# Shaping a nanobody against a RelE/StbE family toxin

The target is a RelE/StbE family mRNA interferase toxin from a type II toxin-antitoxin system of the Parcubacteria group.

Target sequence, possibly a single domain: MGRLVSVIYTRKARKDLQKIDRTISKRIVETIKRYTEEDPLKNAKQLKEPFEGLYRYRIGDYRAIFGYNDSGKIIIITIITIKHRRKVYKN

Starting nanobody, numbered sequentially along the chain like the target: QVQLVESGGGSVQAGGSLRLSCAASGYTDGILAMGWFRQAPGKEREGVAALIVATGNKYYADSVKGRFTVSLDNAKNTVYLQMNSLKPEDTALYYCAAYAVGEGGGGHYYEEIYWGQGTQVTVSA

Structure prediction before any mutation:
């Protein structure tokens, strides 16, 4: 049974993209679309317990944090935030 | 910086109920998820329940499903854990945790888990 994949950007994620150079933000959105069309979790890293409902894509120097919901017939990918990873923070 | 303060712990007999609260303060704009962990003496810390802020999705450890409910009051930045039908094996120090992503002062990216100091729950047979 084929399953539909829907990608939703939160208001926070849209604001994050507006702060990023237009060419780079377009590339980020195109990369997310490609990842979700192939296999939404193939390029994702799942966060550890108890936050396993969150996932992260690595897109160049950026990280996209998203939620994943699989109801059996539809998969909903909710892009929550997109941040540059240039600065390193402890654990 | 995010600060988490738990409250509502205490002693109760088996079958009883308690409600834990965790109030978040500081730079709460970047909080993406909040949850509860617990640690009993001599055991590893384990996840109990979590809530994803943007979606409202909730997750529970198998041992507490049907007995515990996590919820969030966005206006107060407070997550709750309603614990019903308590058992002696629920005795533990309960910690609130928050997963945050954002830019701190000076434009620094961060991705961190913030922890509360814990609140004790003791369930007597």
């Amino acid at each position: 049974m084929g399953r539909l994949v829907s990608v939703i950007y939160t208001r926070k994620a849209r604001k994050d993209l507006q702060k990023i150079d237009r060419t780079i933000s377009k590339r980020i959105v195109e990369t997310i679309k490609r990842y979700t069309e192939e296999d939404p979790l193939k390029n994702a890293k799942q966060l550890k317990e108890p936050f396993e409902g969150l996932y992260r894509y690595r897109i160049g120097d950026y990280r996209a944090i998203f939620g994943y919901n699989d109801s059996g017939k539809i998969i909903i990918i909710t892009i929550i935030t997109i941040k540059h990873r240039r600065k390193v923070y402890k654990n | 910086q995010v600060q988490l303060v738990e409250s509502g712990g205490g002693s109760v007999q088996a079958g009883g109920s308690l409600r834990l609260s965790c109030a978040a303060s500081g730079y709460t704009d970047g909080i993406l998820a909040m949850g509860w962990f617990r640690q009993a003496p001599g055991k590893e810390r384990e996840g109990v329940a979590a809530l994803i802020v943007a979606t409202g999705n909730k997750y529970y450890a198998d041992s507490v499903k049907g007995r515990f409910t996590v919820s969030l009051d966005n206006a107060k930045n407070t997550v709750y854990l309603q614990m019903n039908s308590l058992k002696p094996e629920d005795t533990a120090l309960y910690y609130c945790a928050a997963y945050a992503v954002g830019e701190g002062g000076g434009g620094h990216y961060y991705e961190e888990i913030y922890w509360g100091q814990g609140t004790q729950v003791t369930v007597s047979a």

All structures and effects on binding here are computed predictions, not measurements.

## CDR1, CDR2 and the base of CDR3

What happens with Tyr59Trp in the nanobody's CDR2 and Ala97Lys in its CDR3? The pair is predicted to bind more weakly than the starting design. Originally, Tyr59 rests against the target's Gly53 and Ala97 against its Phe51, but the variant cannot be placed reliably. A long, charged lysine may suit that aromatic ring poorly, though the bulkier tryptophan could also be responsible.

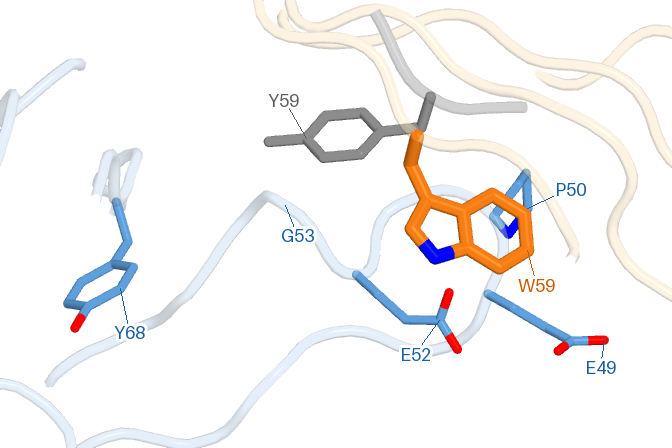
Tyr59Trp near the target's Pro50, Glu52 and Gly53, with the old side chain gray, the new one orange and target residues blue. In every panel, a dashed line is a polar contact in that particular model; a bond that most other predictions lack is treated as absent in the text.

How does Gly35Val in CDR1 fare? The calculation disfavors it. Gly35 only grazes the target's Phe51, and the valine version has no dependable modelled position. Glycine has no side chain, so there may simply be too little room for a branched replacement.

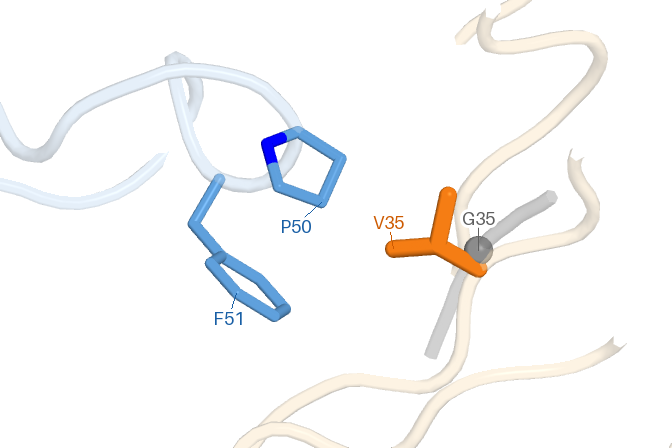
Gly35Val beside the target's Pro50 and Phe51.

What if Gly35Val comes with Asp29Tyr, also in CDR1? This variant is inferior by the score, so the starting design stays. Asp29 has only a marginal contact with the target's Lys12, and where the tyrosine would sit is uncertain. The valine could explain the loss, and the tyrosine does not rescue it.

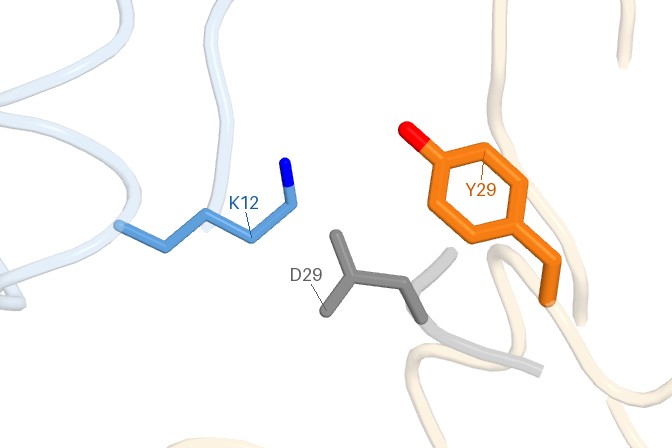
Asp29Tyr near the target's Lys12.

## CDR3 and the target's tail

What do His108Leu and Glu112His do in CDR3? They are predicted to be tolerated, with no real gain, and are not kept. Position 108 moves from the target's Tyr89 to its Lys87, while position 112 trades a faint contact with the target's Lys90 for packing against its Asn91. One set of contacts with this tail seems about as useful as the other.

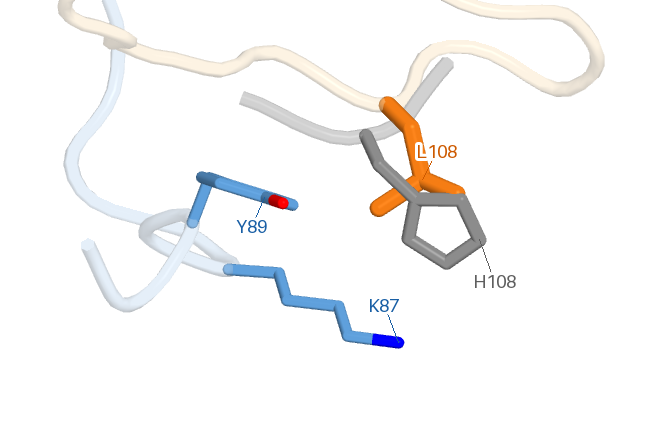
His108Leu with the target's Lys87 and Tyr89.

## CDR2 and the patch around the target's Phe51

What comes of pairing Asn57Arg with Tyr59Asn in CDR2? The result is expected to be a stronger binder and becomes the best design so far. Asn57 hardly reaches the target's Asn69, whereas the longer arginine lies against the target's Gly53 and hydrogen bonds to its Tyr68 backbone. Asn59 gives up the tyrosine's Gly53 contact, instead touching the target's Glu52 and hydrogen bonding to the backbone of its Pro50 and Glu52.

Polar side chains plausibly suit this accessible backbone, although neither substitution can be credited alone. Elsewhere, the binder's Leu32 loses contact with the target's Ile80.

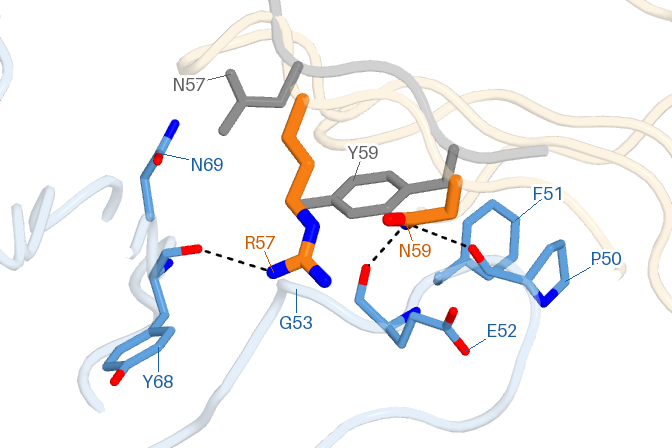
Tyr59Asn and Asn57Arg with the target's Pro50, Glu52, Gly53, Tyr68 and Asn69.

Does Asn59Arg then change anything? The calculation sees little difference, and Asn59 stays. Arginine still touches the target's Glu52 but drops the backbone hydrogen bonds. Among other shifts, the binder's Arg57 gains a hydrogen bond to the target's Asn69, and Leu32 regains the target's Ile80. Either these compensate, or the lost bonds contribute little.

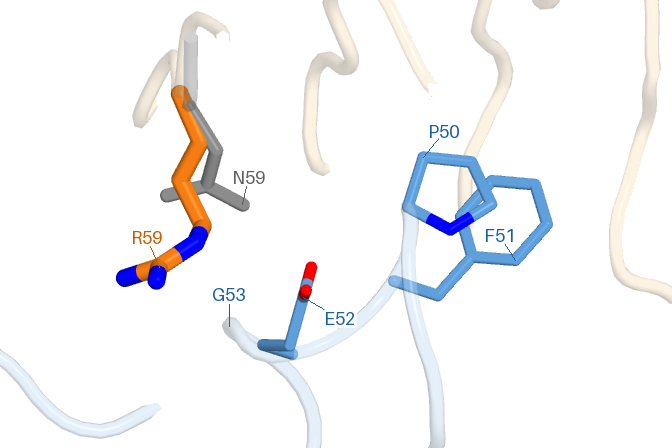
Asn59Arg beside the target's Pro50 through Gly53.

How much does Ile52Leu in CDR2 matter? It is predicted to be damaging. Ile52 nestles against the target's Phe51 and Leu54, while the leucine variant yields no trustworthy arrangement. The two side chains are equal in size and both hydrophobic, which points to shape: leucine branches one carbon farther from the backbone.

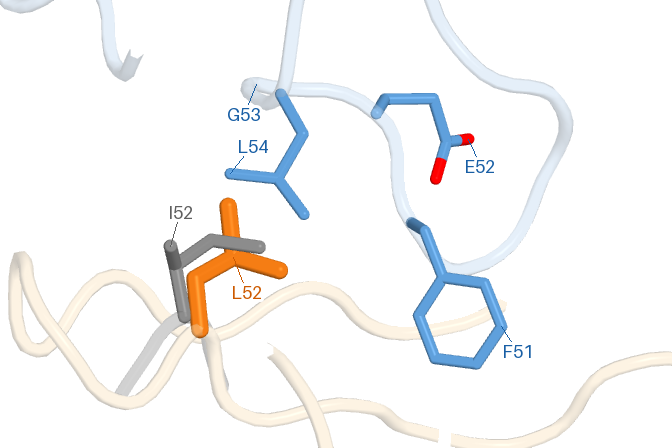
Ile52Leu near the target's Phe51 and Leu54.

What about Tyr99Asp with Ile113Ser in CDR3? This design is predicted to bind far more weakly. Tyr99 lies against the target's Leu47, Phe51 and Leu54, and the binder's Ile113 also meets that phenylalanine. The new contacts are uncertain, but small charged or polar residues probably cover this hydrophobic patch poorly.

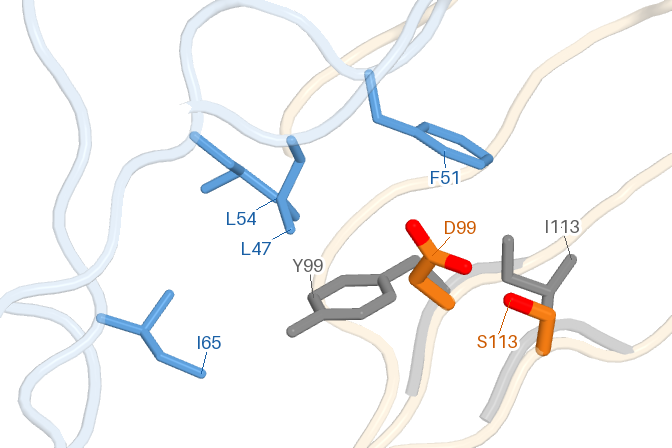
Tyr99Asp and Ile113Ser laid onto the earlier design's pose, with the target's Leu47, Phe51, Leu54 and Ile65.

How do Gly35Thr in CDR1 and Ala50Ser in CDR2 do together? They are disfavored by the calculation. Gly35 skims the target's Phe51, and Ala50 sits against its Pro50 and Phe51. With no reliable placement for the variant, the cause is a guess: threonine may crowd position 35, as suspected for valine, or the new hydroxyls may lack partners on this nonpolar surface.

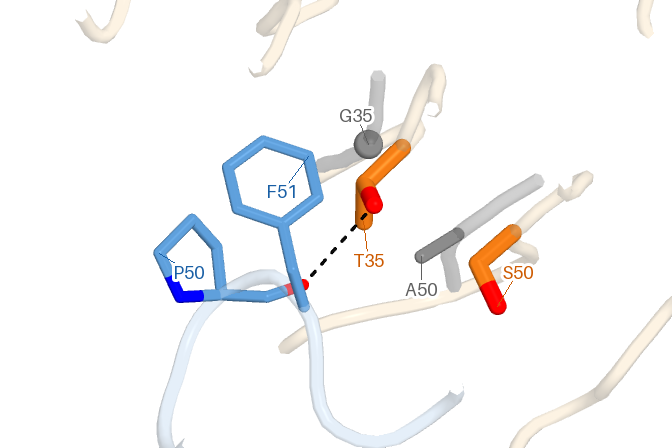
Gly35Thr and Ala50Ser beside the target's Pro50 and Phe51.

What does Thr55Glu bring to CDR2? The variant is expected to be a weaker binder. Thr55 contacts the target's Thr78, on a strand, and the glutamate's position cannot be established. Its extra length or its charge may fit badly where the compact threonine sits.

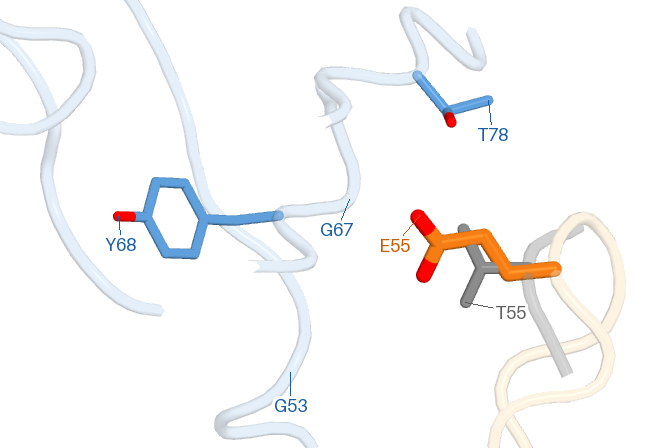
Thr55Glu with the target's Gly67, Tyr68 and Thr78.

And Ile52Thr, in the same loop? It is predicted to be advantageous and joins Arg57 and Asn59 in the best design so far. Thr52 keeps contact with the target's Leu54 but lets go of its Phe51. The binder's Leu32 now reaches Leu54 too, and Thr55 meets the target's Gly67, while Asn59 loses its backbone hydrogen bonds to the target.

Unlike leucine, threonine keeps isoleucine's branch next to the backbone. Offering that shape in a smaller size may let neighboring residues settle closer.

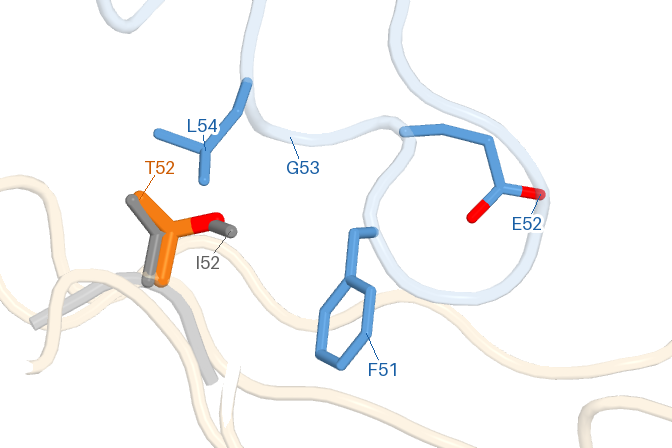
Ile52Thr near the target's Phe51 and Leu54.

## Along CDR3

What is the effect of Tyr109Arg? It is inferior by the score. Tyr109 leans on the target's Arg63, Lys83 and His84, whereas the arginine finds no lasting partner. An aromatic ring can lie along these basic side chains, while another positive charge is probably repelled.

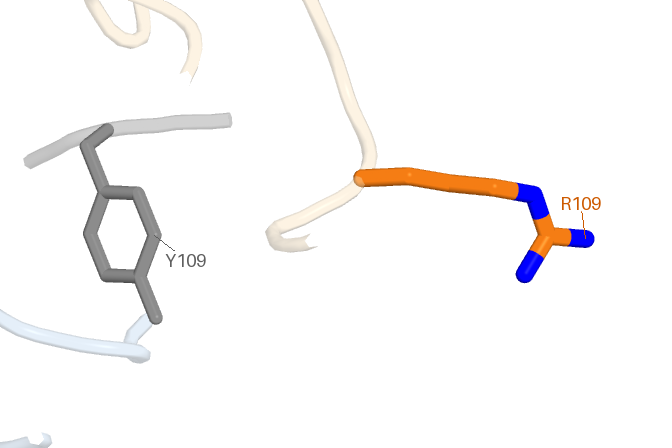
Tyr109Arg, with the old binder laid onto the new pose and no target residue close enough to draw.

Where do Gly102Val and His108Gly lead? The pair is predicted to bind more tightly, and both are carried forward. Neither glycine nor valine at 102 has a consistent target contact. His108 brushes the target's His84, Arg86 and Lys87, and Gly108 only brushes its Arg86 and Val88. These contacts do not explain the gain, though moving a flexible glycine could change the loop's preferred shape.

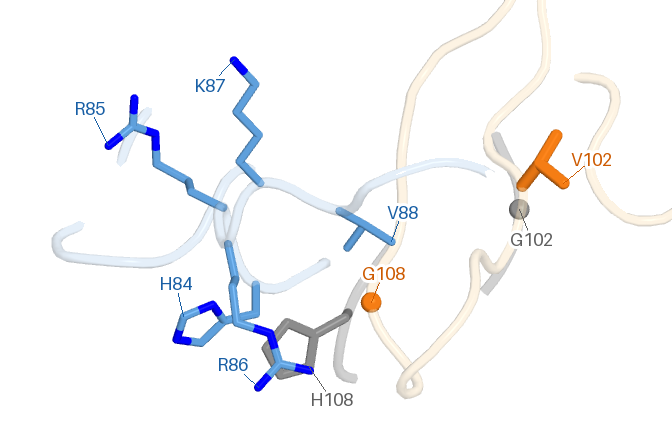
His108Gly and Gly102Val with the target's His84 through Val88.

What happens when Tyr99Phe removes a hydroxyl? The calculation strongly disfavors it. Phenylalanine meets the target's Leu47, Phe51 and Leu54 just as tyrosine does, so the local packing does not account for the drop. Over in CDR2, Arg57 loses a hydrogen bond to the target's Tyr55, and Asn59 loses one to the target's Gly53 backbone. The hydroxyl may help set how the whole nanobody sits.

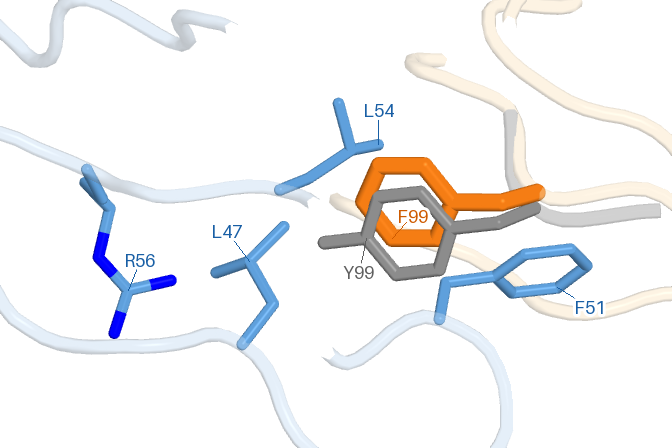
Tyr99Phe among the target's Leu47, Phe51, Leu54 and Arg56.

## CDR1 and CDR3 around their glycines

Does Gly30Ser in CDR1 make a difference? Predicted binding is about the same, and the substitution is not kept. Neither residue holds a contact with the target, which fits a neutral result, although the binder's Leu32 picks up the target's Ile80.

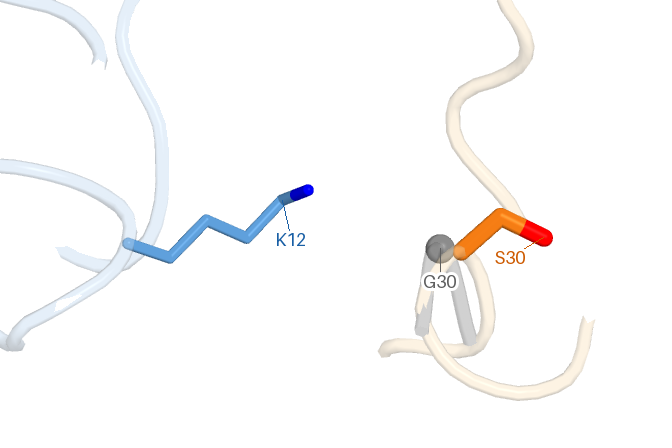
Gly30Ser near the target's Lys12.

What if Tyr99Phe is combined with Gly104Ser in CDR3? This variant is expected to be a much weaker binder. The ring at 99 keeps its partners, and position 104 shifts a glancing contact from the target's Val88 to its Tyr89. Arg57 again loses its bond to the target's Tyr55, while Leu32 and Thr55 part from the target's Leu54 and Gly67, respectively. Given its effect alone, Tyr99Phe is the likely cause.

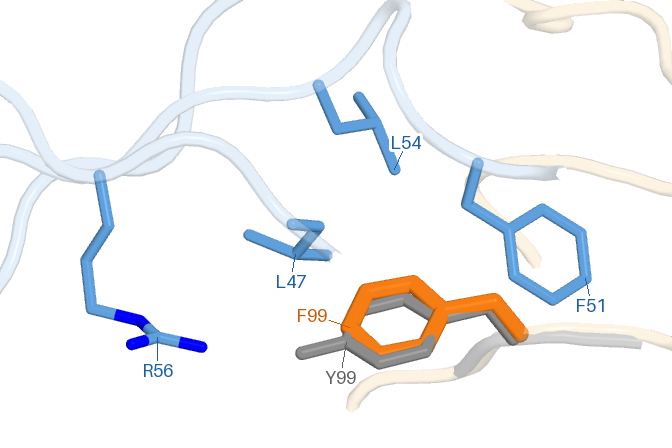
Tyr99Phe in this paired variant, with the target's Leu47, Phe51, Leu54 and Arg56.

How does CDR3 respond to Gly105Pro? It is predicted to be tolerated, leaving the best design so far unchanged. Gly105 lightly touches the target's Val88 and Tyr89, and proline keeps no regular contact, so those touches seem dispensable. In this round Tyr99 also gains a hydrogen bond to the target's Arg56, suggesting a possible role for its hydroxyl.

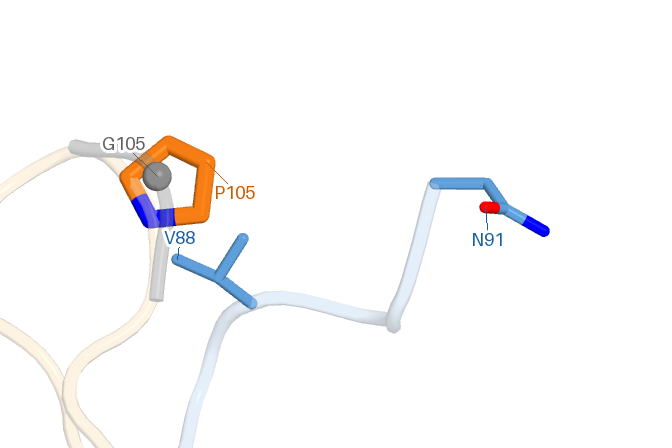
Gly105Pro near the target's Val88 and Asn91.

## The whole interface

The best design overall carries Ile52Thr, Asn57Arg, Tyr59Asn, Gly102Val and His108Gly. It is far superior to the start by the score, and its interface is predicted with moderate confidence.

Final sequence: QVQLVESGGGSVQAGGSLRLSCAASGYTDGILAMGWFRQAPGKEREGVAALTVATGRKNYADSVKGRFTVSLDNAKNTVYLQMNSLKPEDTALYYCAAYAVVEGGGGGYYEEIYWGQGTQVTVSA

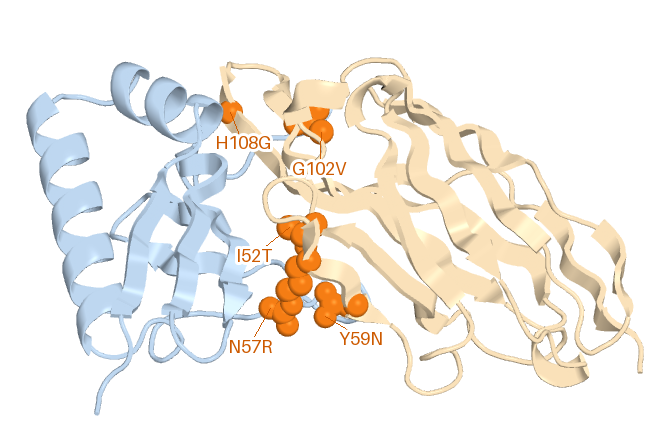
The final complex, with the target pale blue, the binder pale orange and side chains that differ from the start as orange spheres.

The predictions favor a binder that covers the target's hydrophobic patch of Leu47, Pro50, Phe51 and Leu54. The binder's Tyr99 is central, hydroxyl included, supported by Leu32, Ala33, Phe37 and Ala50. Position 35 does better as glycine than as valine or threonine, and position 52 prefers threonine to isoleucine, and isoleucine to leucine.

Around that patch, they favor polar CDR2 residues that reach the target's backbone, as the Arg57 and Asn59 pair does, and a compact threonine over glutamate at 55. Facing the target's basic residues, the favored CDR3 is aromatic and acidic: Tyr109 meets the target's Lys83, Glu111 forms salt bridges with its Arg56 and Arg63, and Glu112 pairs with its Lys90. Loosely engaged positions such as 30, 105 and 108 leave room to experiment. The main things the predictions argue against are replacing Tyr99, adding bulk at 35 and putting a positive charge at 109.